Q: The target is an XRE family transcriptional regulator from Cyanophyceae.

Target sequence: MDMLLERKPLIRWKLRELMARKRVSIRKLAELTGMHRNSINHLRDFDVLPQVGAETLEKLCRALQCTPSDLIEYIPEPEEEQI

Starting binder sequence: SEEERRRRALDMMLNMLQEMQRILIRVHRNELSRAERERIAEIFRSGFERISKGLEPIYREFFQKHVRLFIEALERASQ

Predicted starting complex, target first:
């Protein structure tokens, strides 16, 4: 069942990891950003860059005191294929 | 206003990142010809030049890195 032939290039969304590392709950982040808890929970569930706008990105970076590199990371395809 | 221009530039950056994701999947599937990959690389290079002027330095540096890596992926696939 595993298709291990290749690794897909991905633009990673790291909100879940960053919130855990900074010990910021959904409730606290909603409070800091002024966003609804449901919106925070939804964004946290993505592992790949979701549809996100400038205002939301800036609110998250400001609330978590982070850079865009902390939230979004491009992982290039490895030079050698794997089977 | 300047704030509106800044926000628009950041929105455009995010849109281009979303397109990079879609295009990389097509590159992975070998669905793009060499000519198509070269055209896409020029579009993104030009797009970065236009958008970067409105970005704050931290977003500009971030975007520059991602555009560079994306173009390298396109060019590597063509080799």
């Amino acid at each position: 069942m595993d298709m291990l032939l290749e690794r897909k290039p991905l633009i990673r969304w790291k909100l879940r990891e960053l919130m855990a590392r900074k010990r910021v709950s959904i409730r606290k982040l909603a409070e800091l950003t002024g966003m609804h808890r449901n919106s925070i929970n939804h964004l946290r569930d993505f592992d790949v860059l979701p549809q996100v706008g400038a205002e939301t990105l800036e609110k998250l970076c400001r609330a978590l005191q982070c850079t865009p590199s902390d939230l979004i990371e491009y992982i290039p395809e490895p030079e050698e294929e794997q089977i | 206003s300047e704030e509106e221009r800044r926000r628009r530039a950041l929105d455009m950056m995010l849109n281009m990142l979303q397109e990079m994701q879609r295009i990389l999947i097509r590159v992975h599937r070998n669905e793009l010809s060499r000519a198509e990959r070269e055209r896409i690389a020029e579009i993104f290079r030009s797009g970065f030049e236009r958008i970067s002027k409105g970005l704050e330095p931290i977003y500009r540096e971030f975007f520059q890195k991602h555009v560079r890596l994306f173009i390298e992926a396109l060019e590597r696939a063509s080799q």

A: None of these binders has been made or tested, so every structure and binding effect here is a prediction.

Q: What does the swap R7E do in the first trial?

A: Predicted binding is about the same. Arg7, in the binder's first helix, packs against the target's Glu55 and forms a salt bridge with its Glu58. Glutamate puts a like charge near Glu58 instead, so that bridge appears dispensable. The starting design remains the current lead.

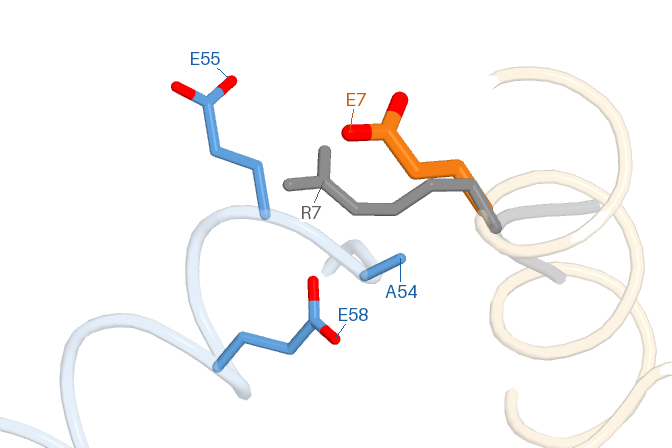
R7E near the target's Ala54, Glu55 and Glu58, with the old side chain gray, the new one orange and target residues blue. These views use one predicted model apiece and draw its polar contacts as dashes; the text follows the consensus of the predictions, so the two can differ.

Q: What about L17M, further along that helix?

A: Predicted affinity rises, and this becomes the current lead. Leucine and methionine both rest against the target's Ile11, though the more flexible methionine may fit there more easily. A salt bridge also appears between the binder's Arg76 and the target's Glu79, so the source of the gain is uncertain.

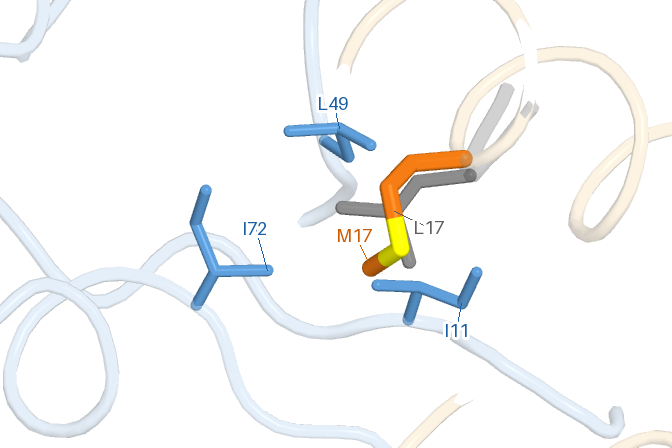
L17M with the target's Ile11, Leu49 and Ile72.

Q: And adding Q18N next door?

A: It is predicted to bind more tightly, so the current lead now carries L17M+Q18N. Asparagine keeps glutamine's hydrogen bonds to the backbone of the target's Leu49 and Pro50, while giving up the packing against Leu49.

The shorter amide may let the helix settle differently. The binder's Met20 now meets the target's Ile11, and its Gln21 bonds to the backbone of the target's Lys8 and Leu10. Meanwhile, the binder's Met17 eases away from Ile11 and its Arg76 bridge disappears.

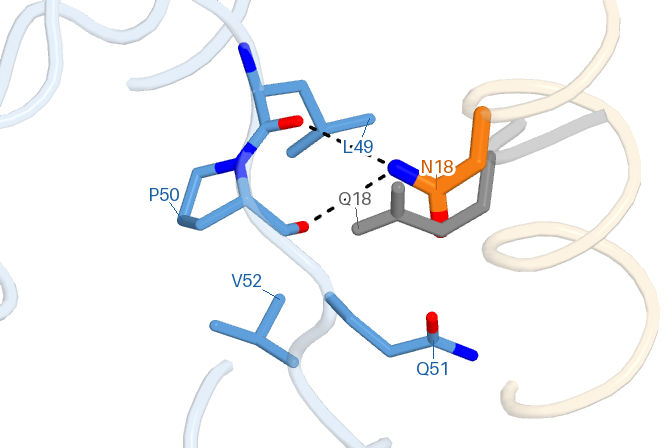
Q18N beside the target's Leu49, Pro50, Gln51 and Val52.

Q: How does E2A fare, at the start of the binder?

A: It is predicted to be tolerated, with no clear change, and is not carried forward. Neither glutamate nor alanine makes a lasting contact with the target here.

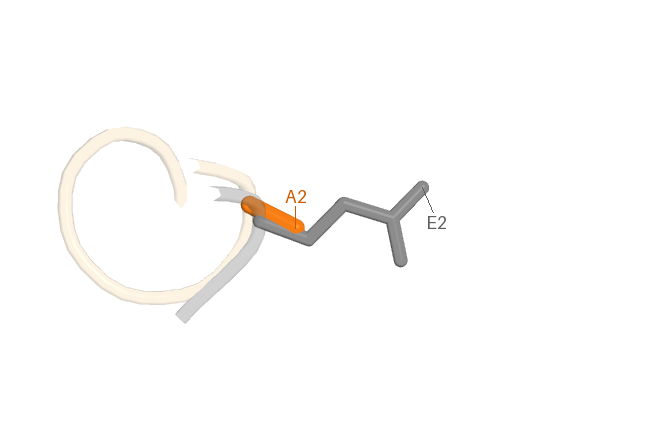
E2A, with no target residue close enough to be drawn.

Q: What happens with H28A?

A: Predicted binding is weaker. In the current lead, His28 lies late in the binder's first helix, against the target's Leu10. Alanine is probably too small to reach, and it makes no steady contact. The binder's Asn18 and Gln21 also lose backbone hydrogen bonds to the target.

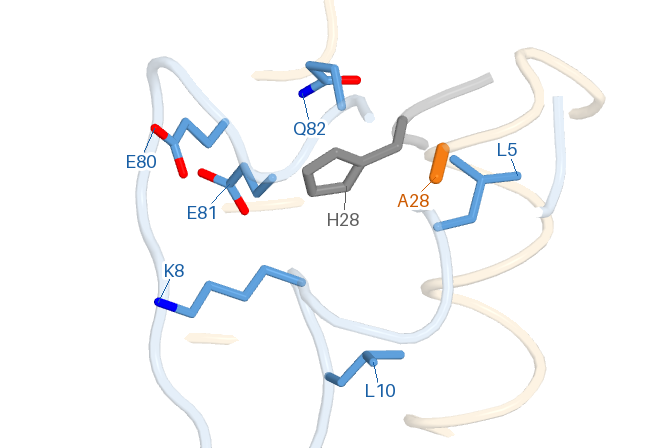
H28A with nearby target residues, including Leu5, Lys8 and Leu10.

Q: Next is M20F, in the middle of that helix.

A: It scores far below the current lead. Phenylalanine keeps methionine's contact with the target's Ile11 and also reaches its Tyr74. However, the binder's Asn18 loses its bond to the target's Leu49, and the binder's Gln21 trades its bonds to the target's Lys8 and Leu10 for one to Leu49. The rigid ring may be shifting the helix.

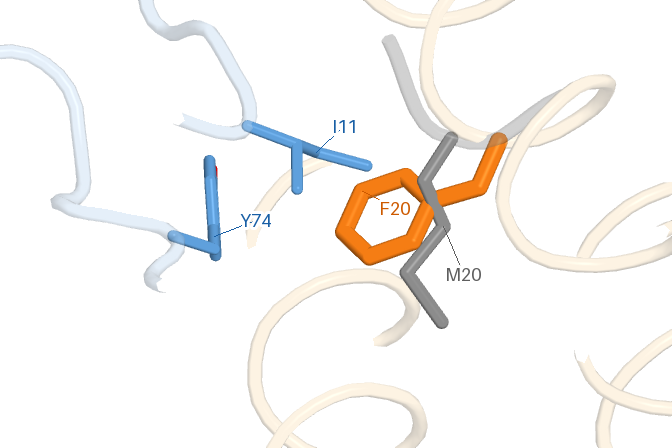
M20F with the target's Ile11 and Tyr74.

Q: What does lengthening an acid with D11E do?

A: Predicted affinity falls. The binder's Asp11 packs against the target's Ala54 and hydrogen-bonds to its backbone. Glutamate retains the packing but not the bond. Ala54 sits at the start of a helix, where exposed backbone NH groups often welcome a short acidic side chain, so the extra carbon plausibly spoils the geometry.

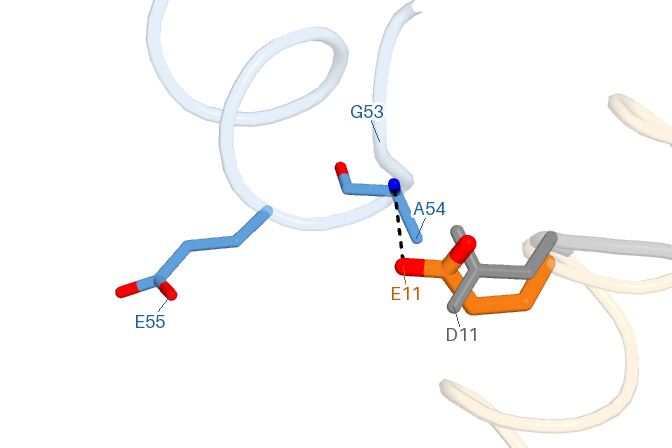
D11E beside the target's Gly53, Ala54 and Glu55.

Q: And D11V at the same position?

A: This design is predicted to bind much more weakly. Valine cannot accept a hydrogen bond through its side chain and only grazes the target's Ala54. The binder's Asn18 also loses its hold on the target backbone. Together, the swaps suggest that position 11 needs both aspartate's polarity and its length.

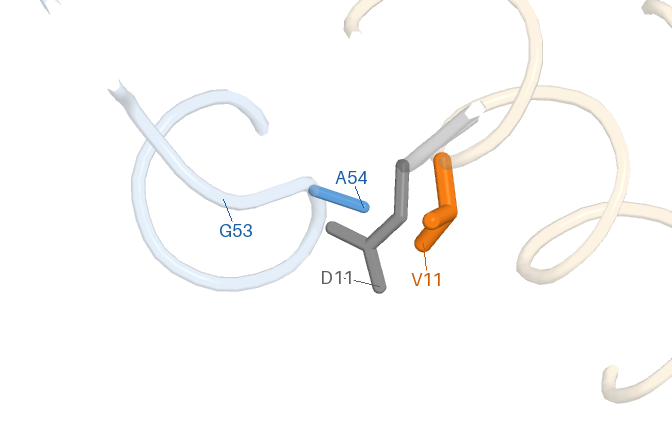
D11V beside the target's Gly53 and Ala54.

Q: Moving to the binder's third helix, what about L69Y?

A: It is predicted to be very damaging. Leucine lies against the target's Tyr74 and Pro76, whereas tyrosine keeps only Tyr74. The binder's Met20 also leaves the target's Ile11. A large ring with a polar tip may fit this spot less well than a compact aliphatic group.

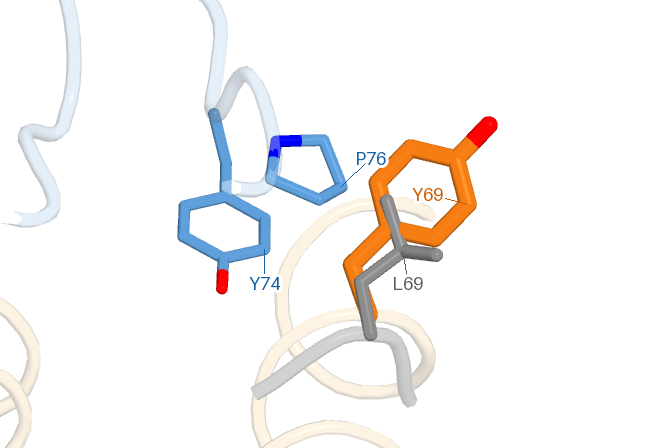
L69Y with the target's Tyr74 and Pro76.

Q: What if position 18 is shortened again, with N18S?

A: The design scores below the current lead. Serine scarcely reaches the target's Leu49 and makes none of asparagine's hydrogen bonds to the Leu49 and Pro50 backbone. The contacts that the binder's Met20 and Gln21 gained with Q18N go too. Asparagine seems long enough to reach this loop, and serine too short.

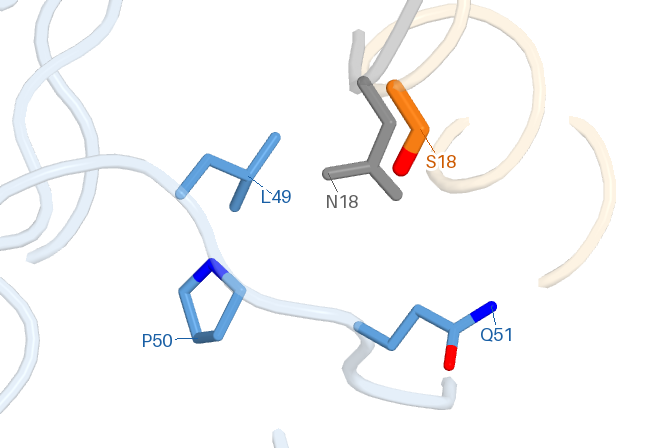
N18S beside the target's Leu49, Pro50 and Gln51.

Q: How does adding a hydroxyl with F62Y work out?

A: Predicted affinity falls sharply. Phe62, in the binder's third helix, sits against the target's Pro68, Ser69 and Ile72. Tyrosine keeps that packing and adds a hydrogen bond to the Ile72 backbone, while the binder's Gln21 loses bonds elsewhere. The local contacts do not explain the drop, though burying a hydroxyl may cost more than its bond repays.

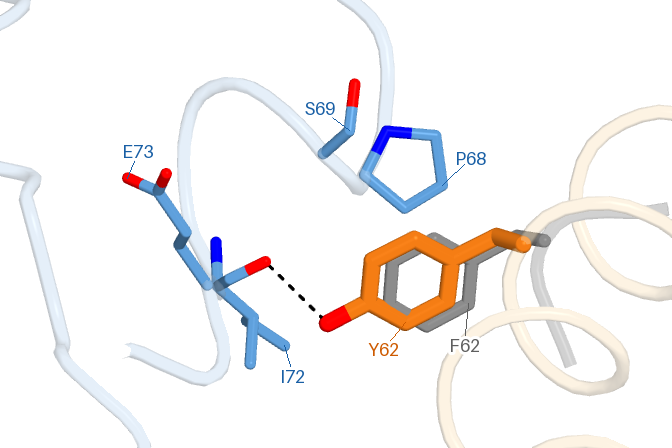
F62Y with the target's Pro68, Ser69, Ile72 and Glu73.

Q: Back in the first helix, what does M17V do?

A: Predicted binding is much weaker. In the current lead, Met17 only brushes the target's Ile11, Leu49 and Ile72. Valine actually packs against Ile11 and Leu49, but the binder's Leu14 loses the target's Val52, and its Asn18 loses the backbone bonds. Valine branches right next to the backbone and suits helices poorly, which may unsettle these neighbors.

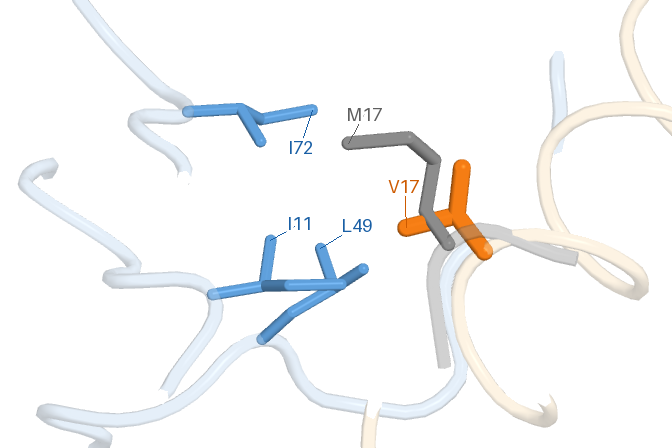
M17V with the target's Ile11, Leu49 and Ile72.

Q: And H66Q, in the third helix?

A: It scores well below the current lead. The binder's His66 packs against the target's Tyr74 and hydrogen-bonds to its backbone. Glutamine is also polar, yet it makes no such bond and hardly meets Tyr74. The flat ring probably supplies a packing surface while holding a nitrogen in place for bonding.

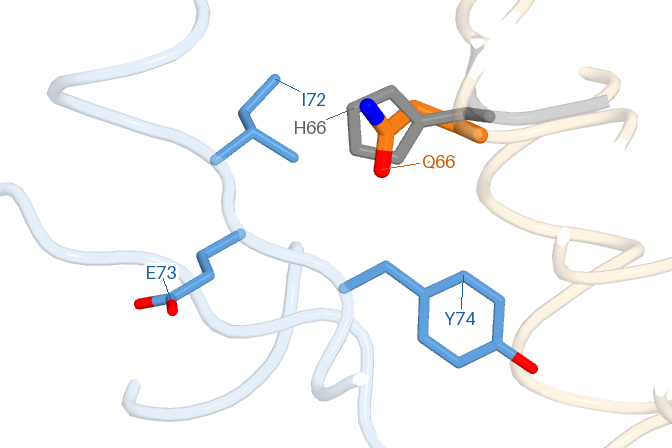
H66Q beside the target's Ile72, Glu73 and Tyr74.

Q: What about introducing a charge with M20R?

A: Predicted affinity drops steeply. Arginine still lies against the target's Ile11, as methionine does, but gains no salt bridge. The binder's Asn18 loses its backbone bonds, and its Leu14 shifts from the target's Val52 toward Ala54. A long, charged group probably sits badly on this nonpolar patch.

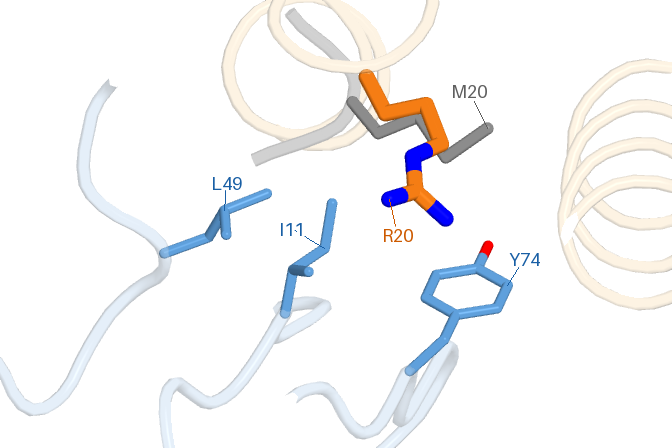
M20R with the target's Ile11, Leu49 and Tyr74.

Q: What does the isomer swap L14I do?

A: It is predicted to be severely damaging. Both side chains contact the target's Val52, Gly53 and Leu57, so the difference shows elsewhere: the binder's Asn18, one helical turn along, loses its bonds to the target's Leu49 and Pro50. As with valine at position 17, branching next to the backbone may change how the helix sits.

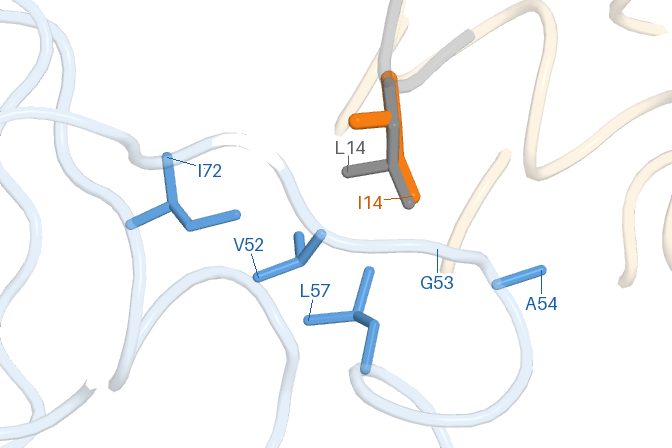
L14I with the target's Val52, Gly53, Ala54, Leu57 and Ile72.

Q: Returning to position 62, how does F62I fare?

A: The design is predicted to bind far more weakly. Isoleucine keeps the target's Pro68 and Ser69 but loses its Ile72, presumably for lack of reach. The binder's Met20 and Leu24 also lose the target's Ile11 and Tyr74, respectively, and new packing by the binder's Met17 and His66 does not appear to compensate.

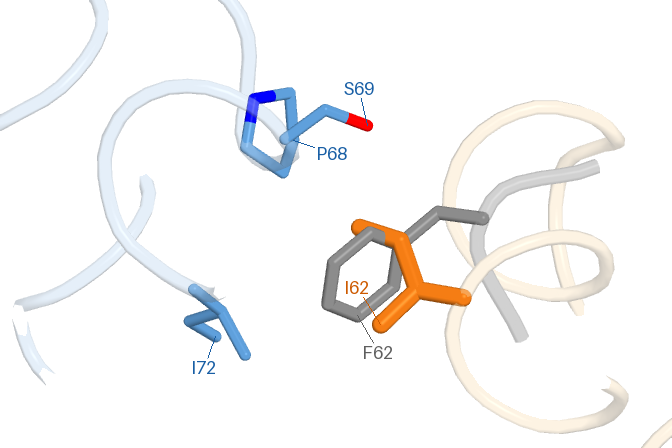
F62I with the target's Pro68, Ser69 and Ile72.

Q: What happens with L24M?

A: Predicted binding is far weaker. Leu24, in the binder's first helix, nestles against the target's Leu10, Ile11 and Tyr74. Methionine leaves these for the target's Pro9, and the binder's Met20 and Gln21 lose contacts too. Leucine's forked tip seems to fill this site in a way that a straight chain does not.

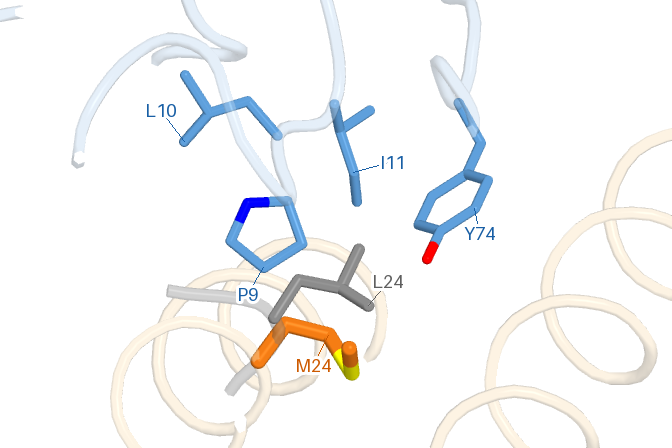
L24M with the target's Pro9, Leu10, Ile11 and Tyr74.

Q: And F62M?

A: It scores about level with the current lead, which stays in place. Methionine loses the target's Ser69 but keeps its Pro68 and Ile72. Set beside isoleucine and tyrosine, this suggests that the site wants a nonpolar side chain long enough to reach Ile72, aromatic or not.

The binder's Gln21 loses its bonds to the target's Lys8 and Leu10 here too, so that loss alone is unlikely to explain the earlier drops.

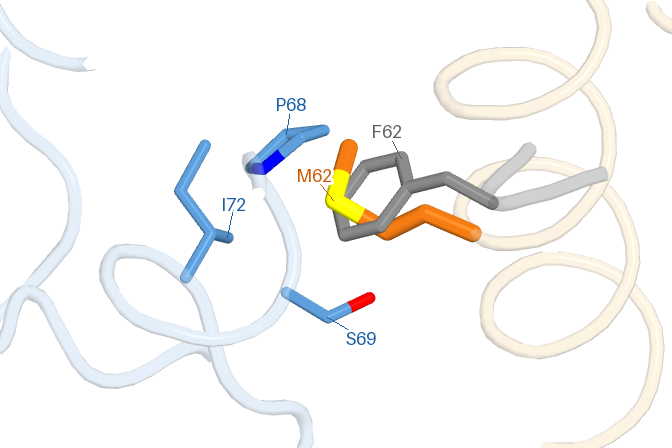
F62M with the target's Pro68, Ser69 and Ile72.

Q: Which design is best overall?

A: The one carrying L17M+Q18N, which is predicted to bind much more tightly than the starting design and has a confidently modelled interface.

Final binder sequence: SEEERRRRALDMMLNMMNEMQRILIRVHRNELSRAERERIAEIFRSGFERISKGLEPIYREFFQKHVRLFIEALERASQ

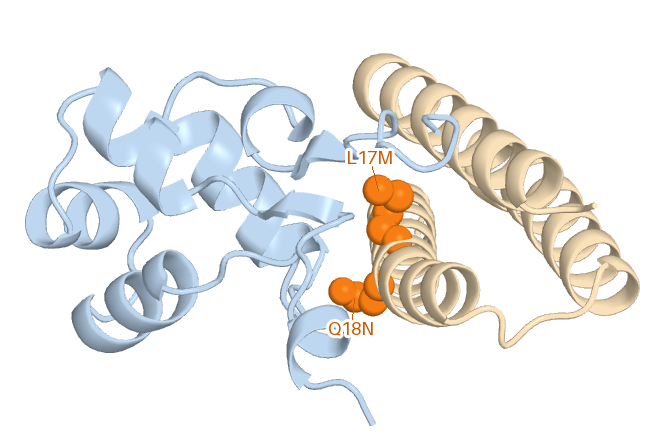
The final complex, with the target pale blue, the binder pale orange and the side chains changed by L17M+Q18N as orange spheres.

Q: What does this target want from a binder?

A: The predictions favor short polar side chains that just reach the target's backbone: the binder's Asp11 for the target's Ala54, and its Asn18 for the target's Leu49 and Pro50. Around these, they favor leucine at binder positions 14 and 24, flexible methionine at 17 and 20, and histidine at 28 against the target's Leu10.

In the binder's third helix, they favor phenylalanine or methionine at 62, histidine at 66 and leucine at 69, covering the target's surface from Pro68 to Pro76. Binder positions 2 and 7 tolerate the swaps tried.

The predictions argue against branching next to the backbone at binder positions 11, 14, 17 and 62, a ring or positive charge at 20, and tyrosine at 62 or 69. An added contact is no guarantee of stronger predicted binding, since it can come at the expense of the neighbors' fit.